Covering a strand-and-loop face of HslJ: a minibinder worked through

The surface to be covered is a patch of strands and loops on the heat shock protein HslJ from Dongia. It is mixed ground: an exposed phenylalanine and a tyrosine, small glycines and alanines, a run of serine and threonines, two arginines, and a loop carrying a glutamate and a methionine. A binder here has to meet greasy, polar and charged features side by side. The binder is a small protein of 82 residues, and the target sequence shown may be one domain of the whole. All structures here are modelled, and whether a mutation helps, hurts or leaves binding unchanged is likewise a computed judgment, not a measurement.

Target sequence: MSRQSACLITALAGCLLSACTNAADDAAADALTGAEWRITEIAGQSVLESSTATLRFDSDGRAGGRGPCNTYGAGYQISGARITFEAPFSTTMACDPALMEQERALFDLLSQIRSFGIGDDGVLVLTAEDGRTIIGHR
Starting binder sequence: RQARLDWLAEFIEEQRKENPNLEKPPIPENPDVTIRVSKGILSFYKSDGIVYAYFDPDDDDEEDDDYLMLMMTEDSFYRIVN

This is the structural model for those sequences.
């Protein structure tokens, strides 16, 4: 209980608050960008073994990769642990129905993502407003 | 705005090169929107709540029905072009 009072007093230094916010944004962006993430789960369902799904974040606000069937791109924005994606655009290839169903689920869920976390094990979790997740590994 | 449009054109060209054997649908006669971008013309048309995009590059050795279509939601389209 008394921890909150001590944290609030420290956090009232205005310049430090601004610096902490900017540093957290830079660290979060650095952790996401670079090598692509392999998507292993979409809304609790494992990505089908017949396909590879990936997600890459570029530093200029561009994200994208391979879906279970098509290649896709989406804009994204980050603020702290918050992240949002624009709805994806993609190629229009036809694949097996199970792959296309999983791809639709990925694209629908991406547009609903609101936050992310990277655990100590290096696993990326993207979390939608309703609690569903996309899991990625590097 | 210009960066998003240039990205879309760039993406289409990269996918066209990577997937030369994809069957591509016929290009619609009358696109709903055409936009000049750095390296050519993007065209968009709407069908059943989905927006399709194709790109006609300026440096044209093209032998024609080689266009790749992307699809996107209407919301994504409005954000890209506005």

On the target, the strands contribute R62, A63, R66, T71 to G75 and F89 to T91, while the loops contribute E86 to P88 and T92 to A94. The starting binder lays its first helix across much of this. Its W7, L8 and F11 pack on the target's F89, its E10 forms a salt bridge with the target's R62, and its Q15 hydrogen-bonds to T71. Its fourth strand runs beside S90, with L70 and M72 also against F89. Its second helix reaches the target loop at E86 and A87 through S76 and R79.

What happens to the starting design with E10→Q / M69→Q / M72→F, one mutation in the first helix, one in a loop and one in the fourth strand?

Prediction: this candidate ranks lower, and the starting design remains the best design so far. The binder's E10 had a salt bridge with the target's R62; Q10 only grazes that arginine. Q69 stays as marginal as M69 was near S90, T91 and T92, and F72 still packs on F89. M71, itself unchanged, loses its packing on T92. A likely contributor is the lost negative charge opposite R62, though the three mutations are not separated.

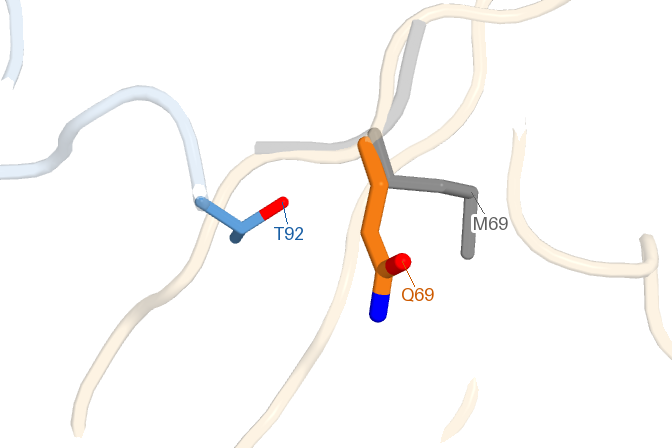
Close-up of M69→Q near the target's T92, with the old side chain gray, the new one orange and the target blue. Throughout, dashed lines are the polar contacts of just the one model drawn; the description keeps to bonds found in a majority of the models.

Does the combination A3→V / Q15→F / L70→V / R79→Y suit the surface better, with changes in both helices and the fourth strand?

Prediction: it is predicted to diminish binding, so the best design so far is unchanged. F15 keeps the packing on the target's T71 and T91 but loses the hydrogen bond to T71, which a phenylalanine side chain cannot make. V70 still meets F89 and S90 but no longer T91. Y79 packs on E86 as R79 did, and V3 remains at the edge of R62. Elsewhere I80 gains F89 and L22 loses M93. The missing hydrogen bond may matter, but the group hides each share.

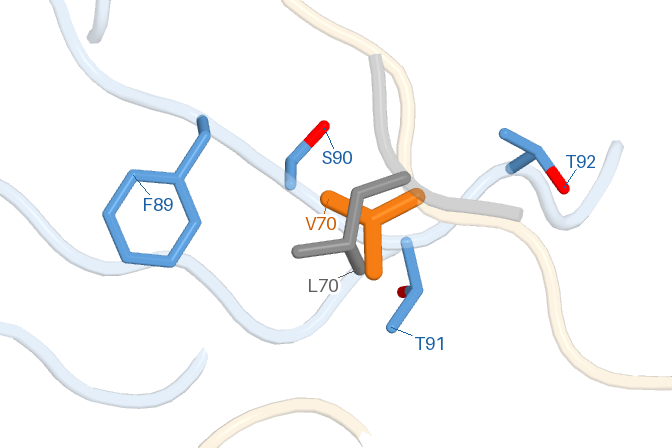
Close-up of L70→V with the target's F89, S90, T91 and T92.

How does the binder fare with L8→Y / Q15→V / L70→F / R79→F, three of them larger or greasier side chains in the helices and one in the strand?

Prediction: this candidate ranks far lower, and the best design so far stands. The model does not settle on a reliable placement, so no new contacts can be read. Before the change, L8 packed on the target's F89, L70 on F89, S90 and T91, and R79 on E86, while Q15 hydrogen-bonded to T71. Valine cannot replace that side-chain hydrogen bond, which may contribute; the other three changes could matter as much.

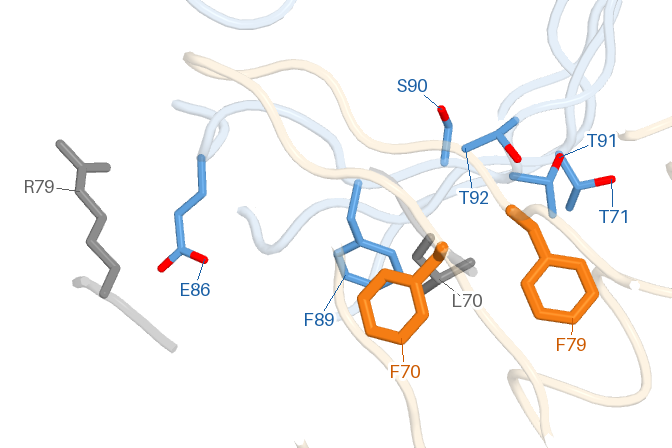
Close-up of L70→F and R79→F, laid onto the earlier design's pose, with target residues including E86, F89 and T91.

What if the same helix, loop and strand positions as in the first candidate become E10→A / M69→I / M72→A?

Prediction: the ranking drops again, and the best design so far does not change. A10 has no steady contact with the target, so the salt bridge to R62 is gone. I69 gains packing on F89 and S90, but A72 has left F89 and only brushes P88. F11 adds S90, while Q15 loses its hydrogen bond to T71 and L70 loses S90 and T91. Alanine is probably too small to replace M72 against F89, though this is only one of several losses.

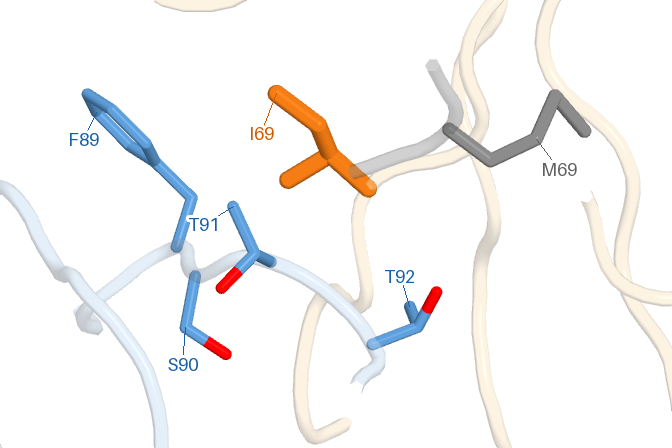
Close-up of M69→I with the target's F89, S90, T91 and T92.

Can the first helix absorb E10→Q / F11→M / Q15→D together?

Prediction: binding is predicted to fall sharply, and the best design so far is kept. No dependable pose emerges. The replaced residues had held a salt bridge with the target's R62 (E10), packing on T71, Y72 and F89 (F11), and a hydrogen bond to T71 (Q15). Methionine lacks the aromatic ring of F11, a plausible part of the loss, but three contacting residues change at once.

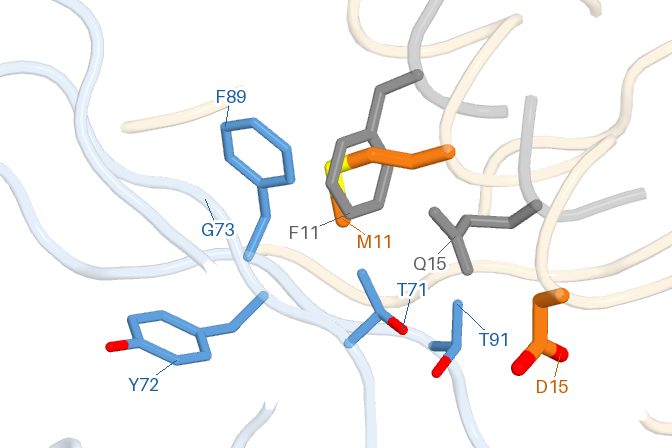
Close-up of F11→M and Q15→D with target residues including T71, Y72 and F89.

What follows from F11→V / L70→Q / S76→Y / I80→T, spread over both helices and the fourth strand?

Prediction: this candidate ranks far lower, leaving the best design so far in place. Again the model gives no trustworthy pose. F11 had packed on the target's T71, Y72 and F89, L70 on F89, S90 and T91, and the S76 side chain had hydrogen-bonded to the backbone of A87; I80 had only grazed F89. A polar glutamine in place of L70 is probably a poor match for F89, but the result cannot be pinned on it.

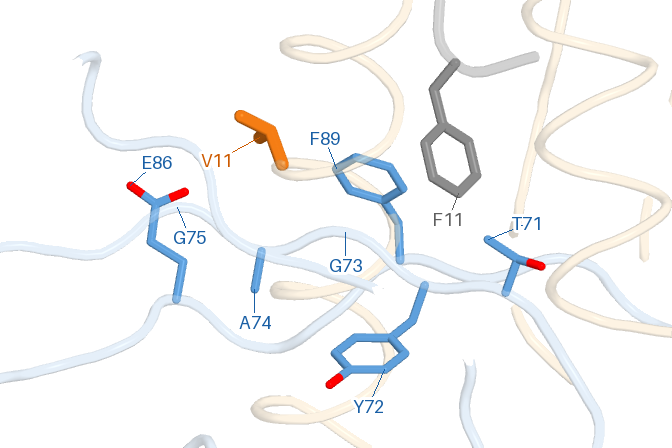
Close-up of F11→V, laid onto the earlier design's pose, with target residues including T71, Y72 and F89.

Where does P25→I / I50→G / M69→R / M71→Q lead, with three loop mutations and one in the fourth strand?

Prediction: it is predicted to boost binding, and this candidate becomes the best design so far. R69 now hydrogen-bonds to the target's T92 and packs on it, where M69 had only grazed the area. Q71 keeps the backbone pairing with S90 and the packing on T92, and adds a hydrogen bond to S90. Polar side chains plausibly suit this serine and threonine edge. Positions 25 and 50 touch nothing on the target before or after, so their share is unknown.

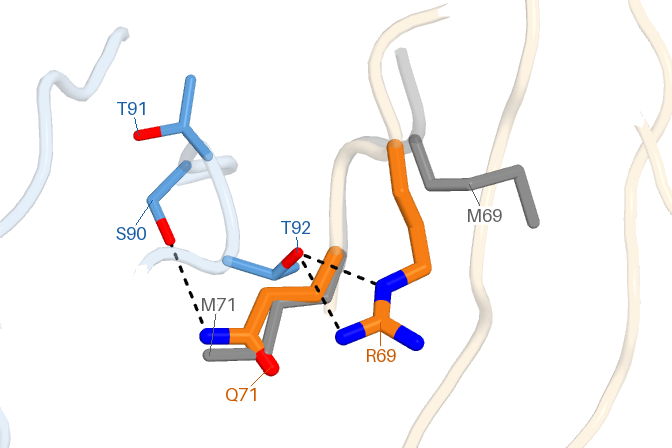
Close-up of M71→Q and M69→R with the target's S90, T91 and T92.

Does D6→E / N21→D / D60→S, one mutation in the first helix and two in loops, change the ranking?

Prediction: yes, the candidate ranks higher and is carried forward as the best design so far. None of the three binder positions has a steady target contact, before or after. D6→E preserves a negative charge, N21→D adds one and D60→S removes one. The contacts do not explain the gain.

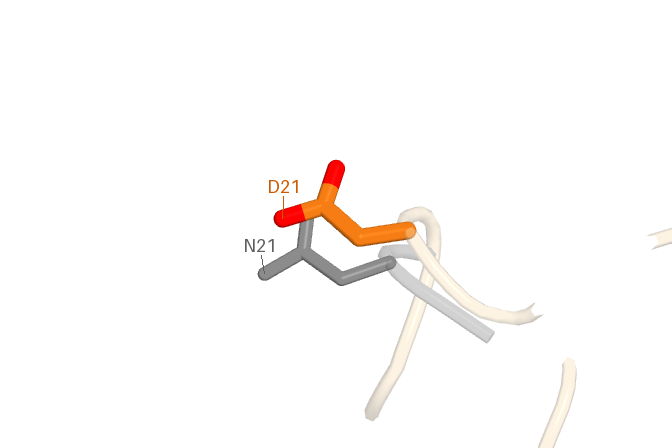
Close-up of N21→D, where no target residue is close enough to be drawn.

What does a single loop mutation, I27→K, do?

Prediction: the candidate moves up, and K27 is kept in the best design so far. This is a clean comparison, so the gain belongs to this mutation. Yet neither I27 nor K27 steadily touches the target, and two contacts disappear elsewhere: Q15 with T91, and L70 with S90. The benefit is not visible in the interface.

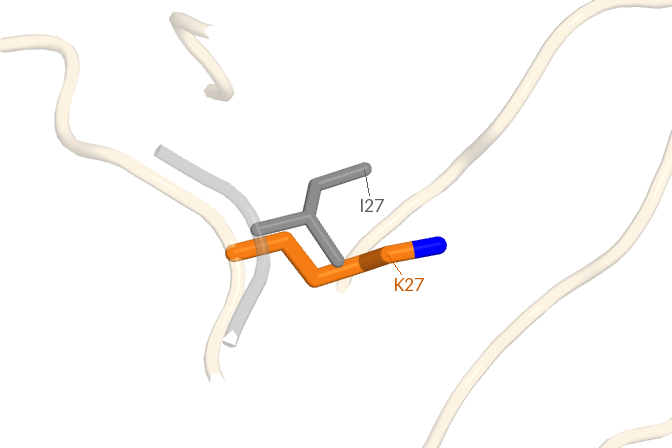
Close-up of I27→K, where no target residue is close enough to be drawn.

Is A3→S / Q15→N / D66→G, two helix mutations and one in a loop, an improvement?

Prediction: binding is predicted to improve, and this candidate becomes the best design so far. N15 keeps both the hydrogen bond to the target's T71 and the packing on it. Asparagine is shorter than glutamine but carries the same amide group, which probably explains why the contact survives. S3 still only skirts R62, and position 66 of the binder has no target contact. What produces the gain is unclear.

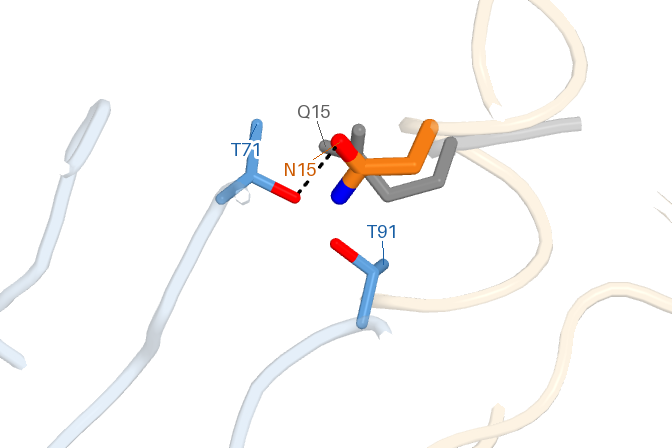
Close-up of Q15→N with the target's T71 and T91.

How does the design respond to F11→L / E23→D / R69→Q, in the first helix and two loops?

Prediction: it ranks far lower, and the best design so far stays. L11 still packs on the target's Y72 and F89 but loses T71. D23 no longer reaches M93. Q69 keeps one hydrogen bond to T92 but loses the backbone pairing and the packing there. N15 trades its hydrogen bond to T71 for one to T91 and also packs on T91 and M93, while W7 loses G75. Leucine's lack of an aromatic ring may contribute, alongside the other two changes.

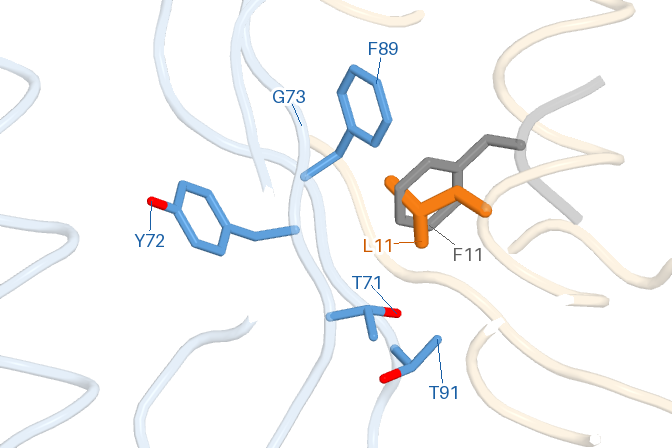
Close-up of F11→L with target residues including T71, Y72 and F89.

Can W7→R, alone in the first helix, take the place of the tryptophan?

Prediction: the change is expected to diminish binding, and W7 stays in the best design so far. W7 packed on the target's R62, G73, A74, G75 and F89. R7 keeps only R62 from that set, and gains packing and a salt bridge with the target's D60. A likely drawback is the positive charge placed beside R62, which is also positive.

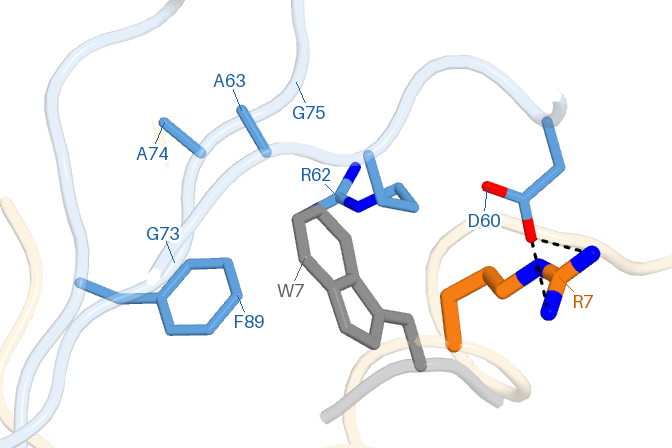
Close-up of W7→R with target residues including D60, R62 and F89.

What if W7→R comes with two loop mutations, N19→S / R69→P?

Prediction: the candidate ranks far lower, and the best design so far is unaltered. The whole pose shifts. R7 packs on the target's D60 and R62, this time without a salt bridge. S19 loses the hydrogen bond that N19 made to R66, and P69 merely skims S90, T91 and T92, losing both hydrogen bonds to T92. I80 gains F89. Lost polar contacts from the two loops probably add to the cost of R7, but their shares are not resolved.

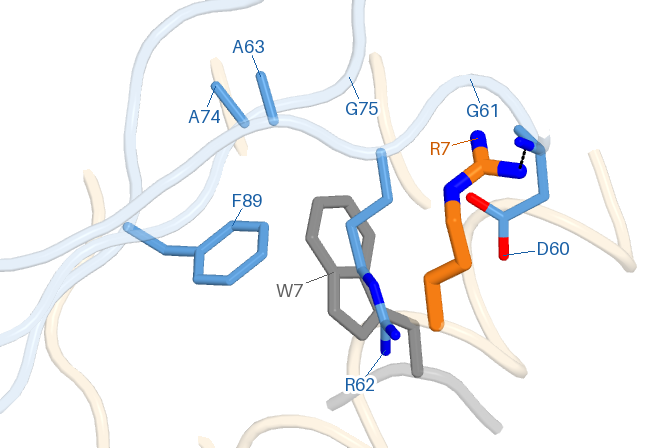
Close-up of W7→R with target residues including D60, R62 and F89.

What does F11→T do on its own in the first helix?

Prediction: binding is predicted to drop steeply, so F11 remains in the best design so far. T11 still packs on the target's T71 and F89 but no longer on Y72, and W7 loses G75. N15 gains a hydrogen bond to T91 and packing on T91 and M93, which does not rescue the ranking. Here the loss belongs to one mutation. Threonine is small and has no ring, so it probably fills this greasy spot poorly.

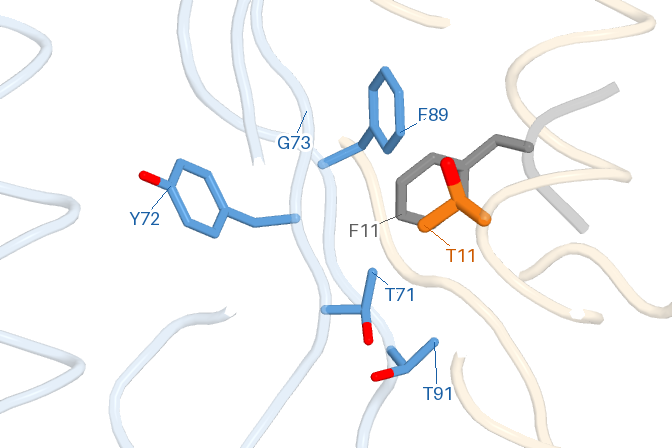
Close-up of F11→T with target residues including T71, Y72 and F89.

And W7→Q, also alone?

Prediction: the ranking is essentially level, and the best design so far keeps its tryptophan. Q7 packs only on the target's R62, giving up G73, A74, G75 and F89. Those wide contacts therefore seem to count for less than they appear to. Glutamine is neutral, so it brings no like charge up to R62, which may be why it is tolerated.

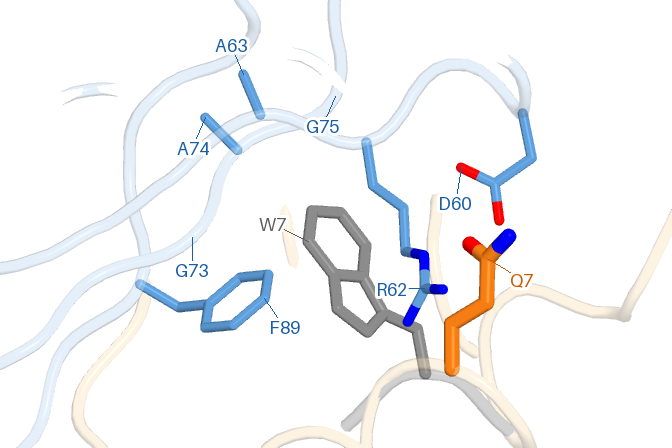
Close-up of W7→Q with target residues including R62, A74 and F89.

Does L8→I / F11→Q / L70→Y, two helix mutations and one in the fourth strand, hold the interface together?

Prediction: no; this candidate ranks far lower, with no reliable pose, and the best design so far is unchanged. L8 had packed on the target's F89, L70 on F89 and T91, and F11 on T71, Y72 and F89. Glutamine puts a polar group where F11 offered a greasy ring, a probable contributor. The effects of I8 and Y70 cannot be judged separately.

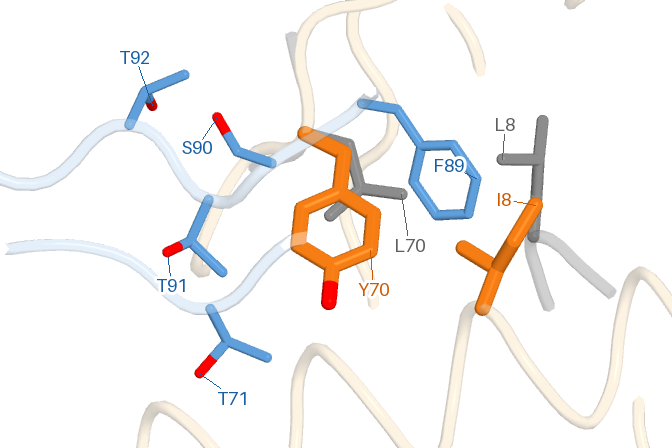
Close-up of L70→Y and L8→I with target residues including T71, F89 and T91.

The overall best is therefore the design that took up Q15→N, together with the earlier accepted mutations. It ranks far higher than the starting design, and its modelled interface is confident.

Final binder sequence: RQSRLEWLAEFIEENRKENPDLEKIPKPENPDVTIRVSKGILSFYKSDGGVYAYFDPDDSDEEDDGYLRLQMTEDSFYRIVN

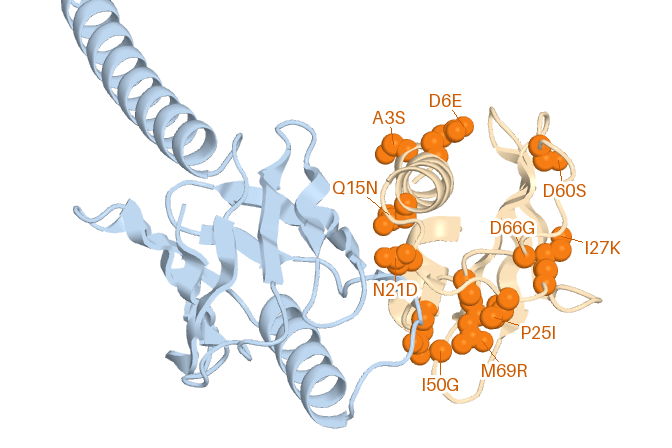
The whole final complex, target pale blue and binder pale orange, with side chains that differ from the start shown as orange spheres.

What does this target want from a binder? The predictions favor a greasy first helix centered on F11, against T71, Y72 and F89 of the target. This is the firmest lesson: threonine alone costs a great deal, and every group that replaces F11 ranks far lower. Leucines at 8 and 70 and methionine at 72 complete the contact with F89; their replacements also rank lower, but only in groups.

Around that core, the predictions favor matched polar contacts. A glutamate at 10 pairs with R62, and candidates that lose it rank lower, always with other changes present. An amide at 15, glutamine or asparagine, can hold T71. Arginine at 69 and glutamine at 71 suit T92 and S90, though they arrived together. Position 7 is more forgiving: tryptophan and glutamine rank about level, while arginine ranks lower.

What to avoid, then, is shrinking or replacing F11, placing a positive charge at position 7 beside R62, and giving up several contacts at once. Positions away from the interface deserve attention too: I27→K helps by itself in the predictions, for reasons the contacts do not reveal.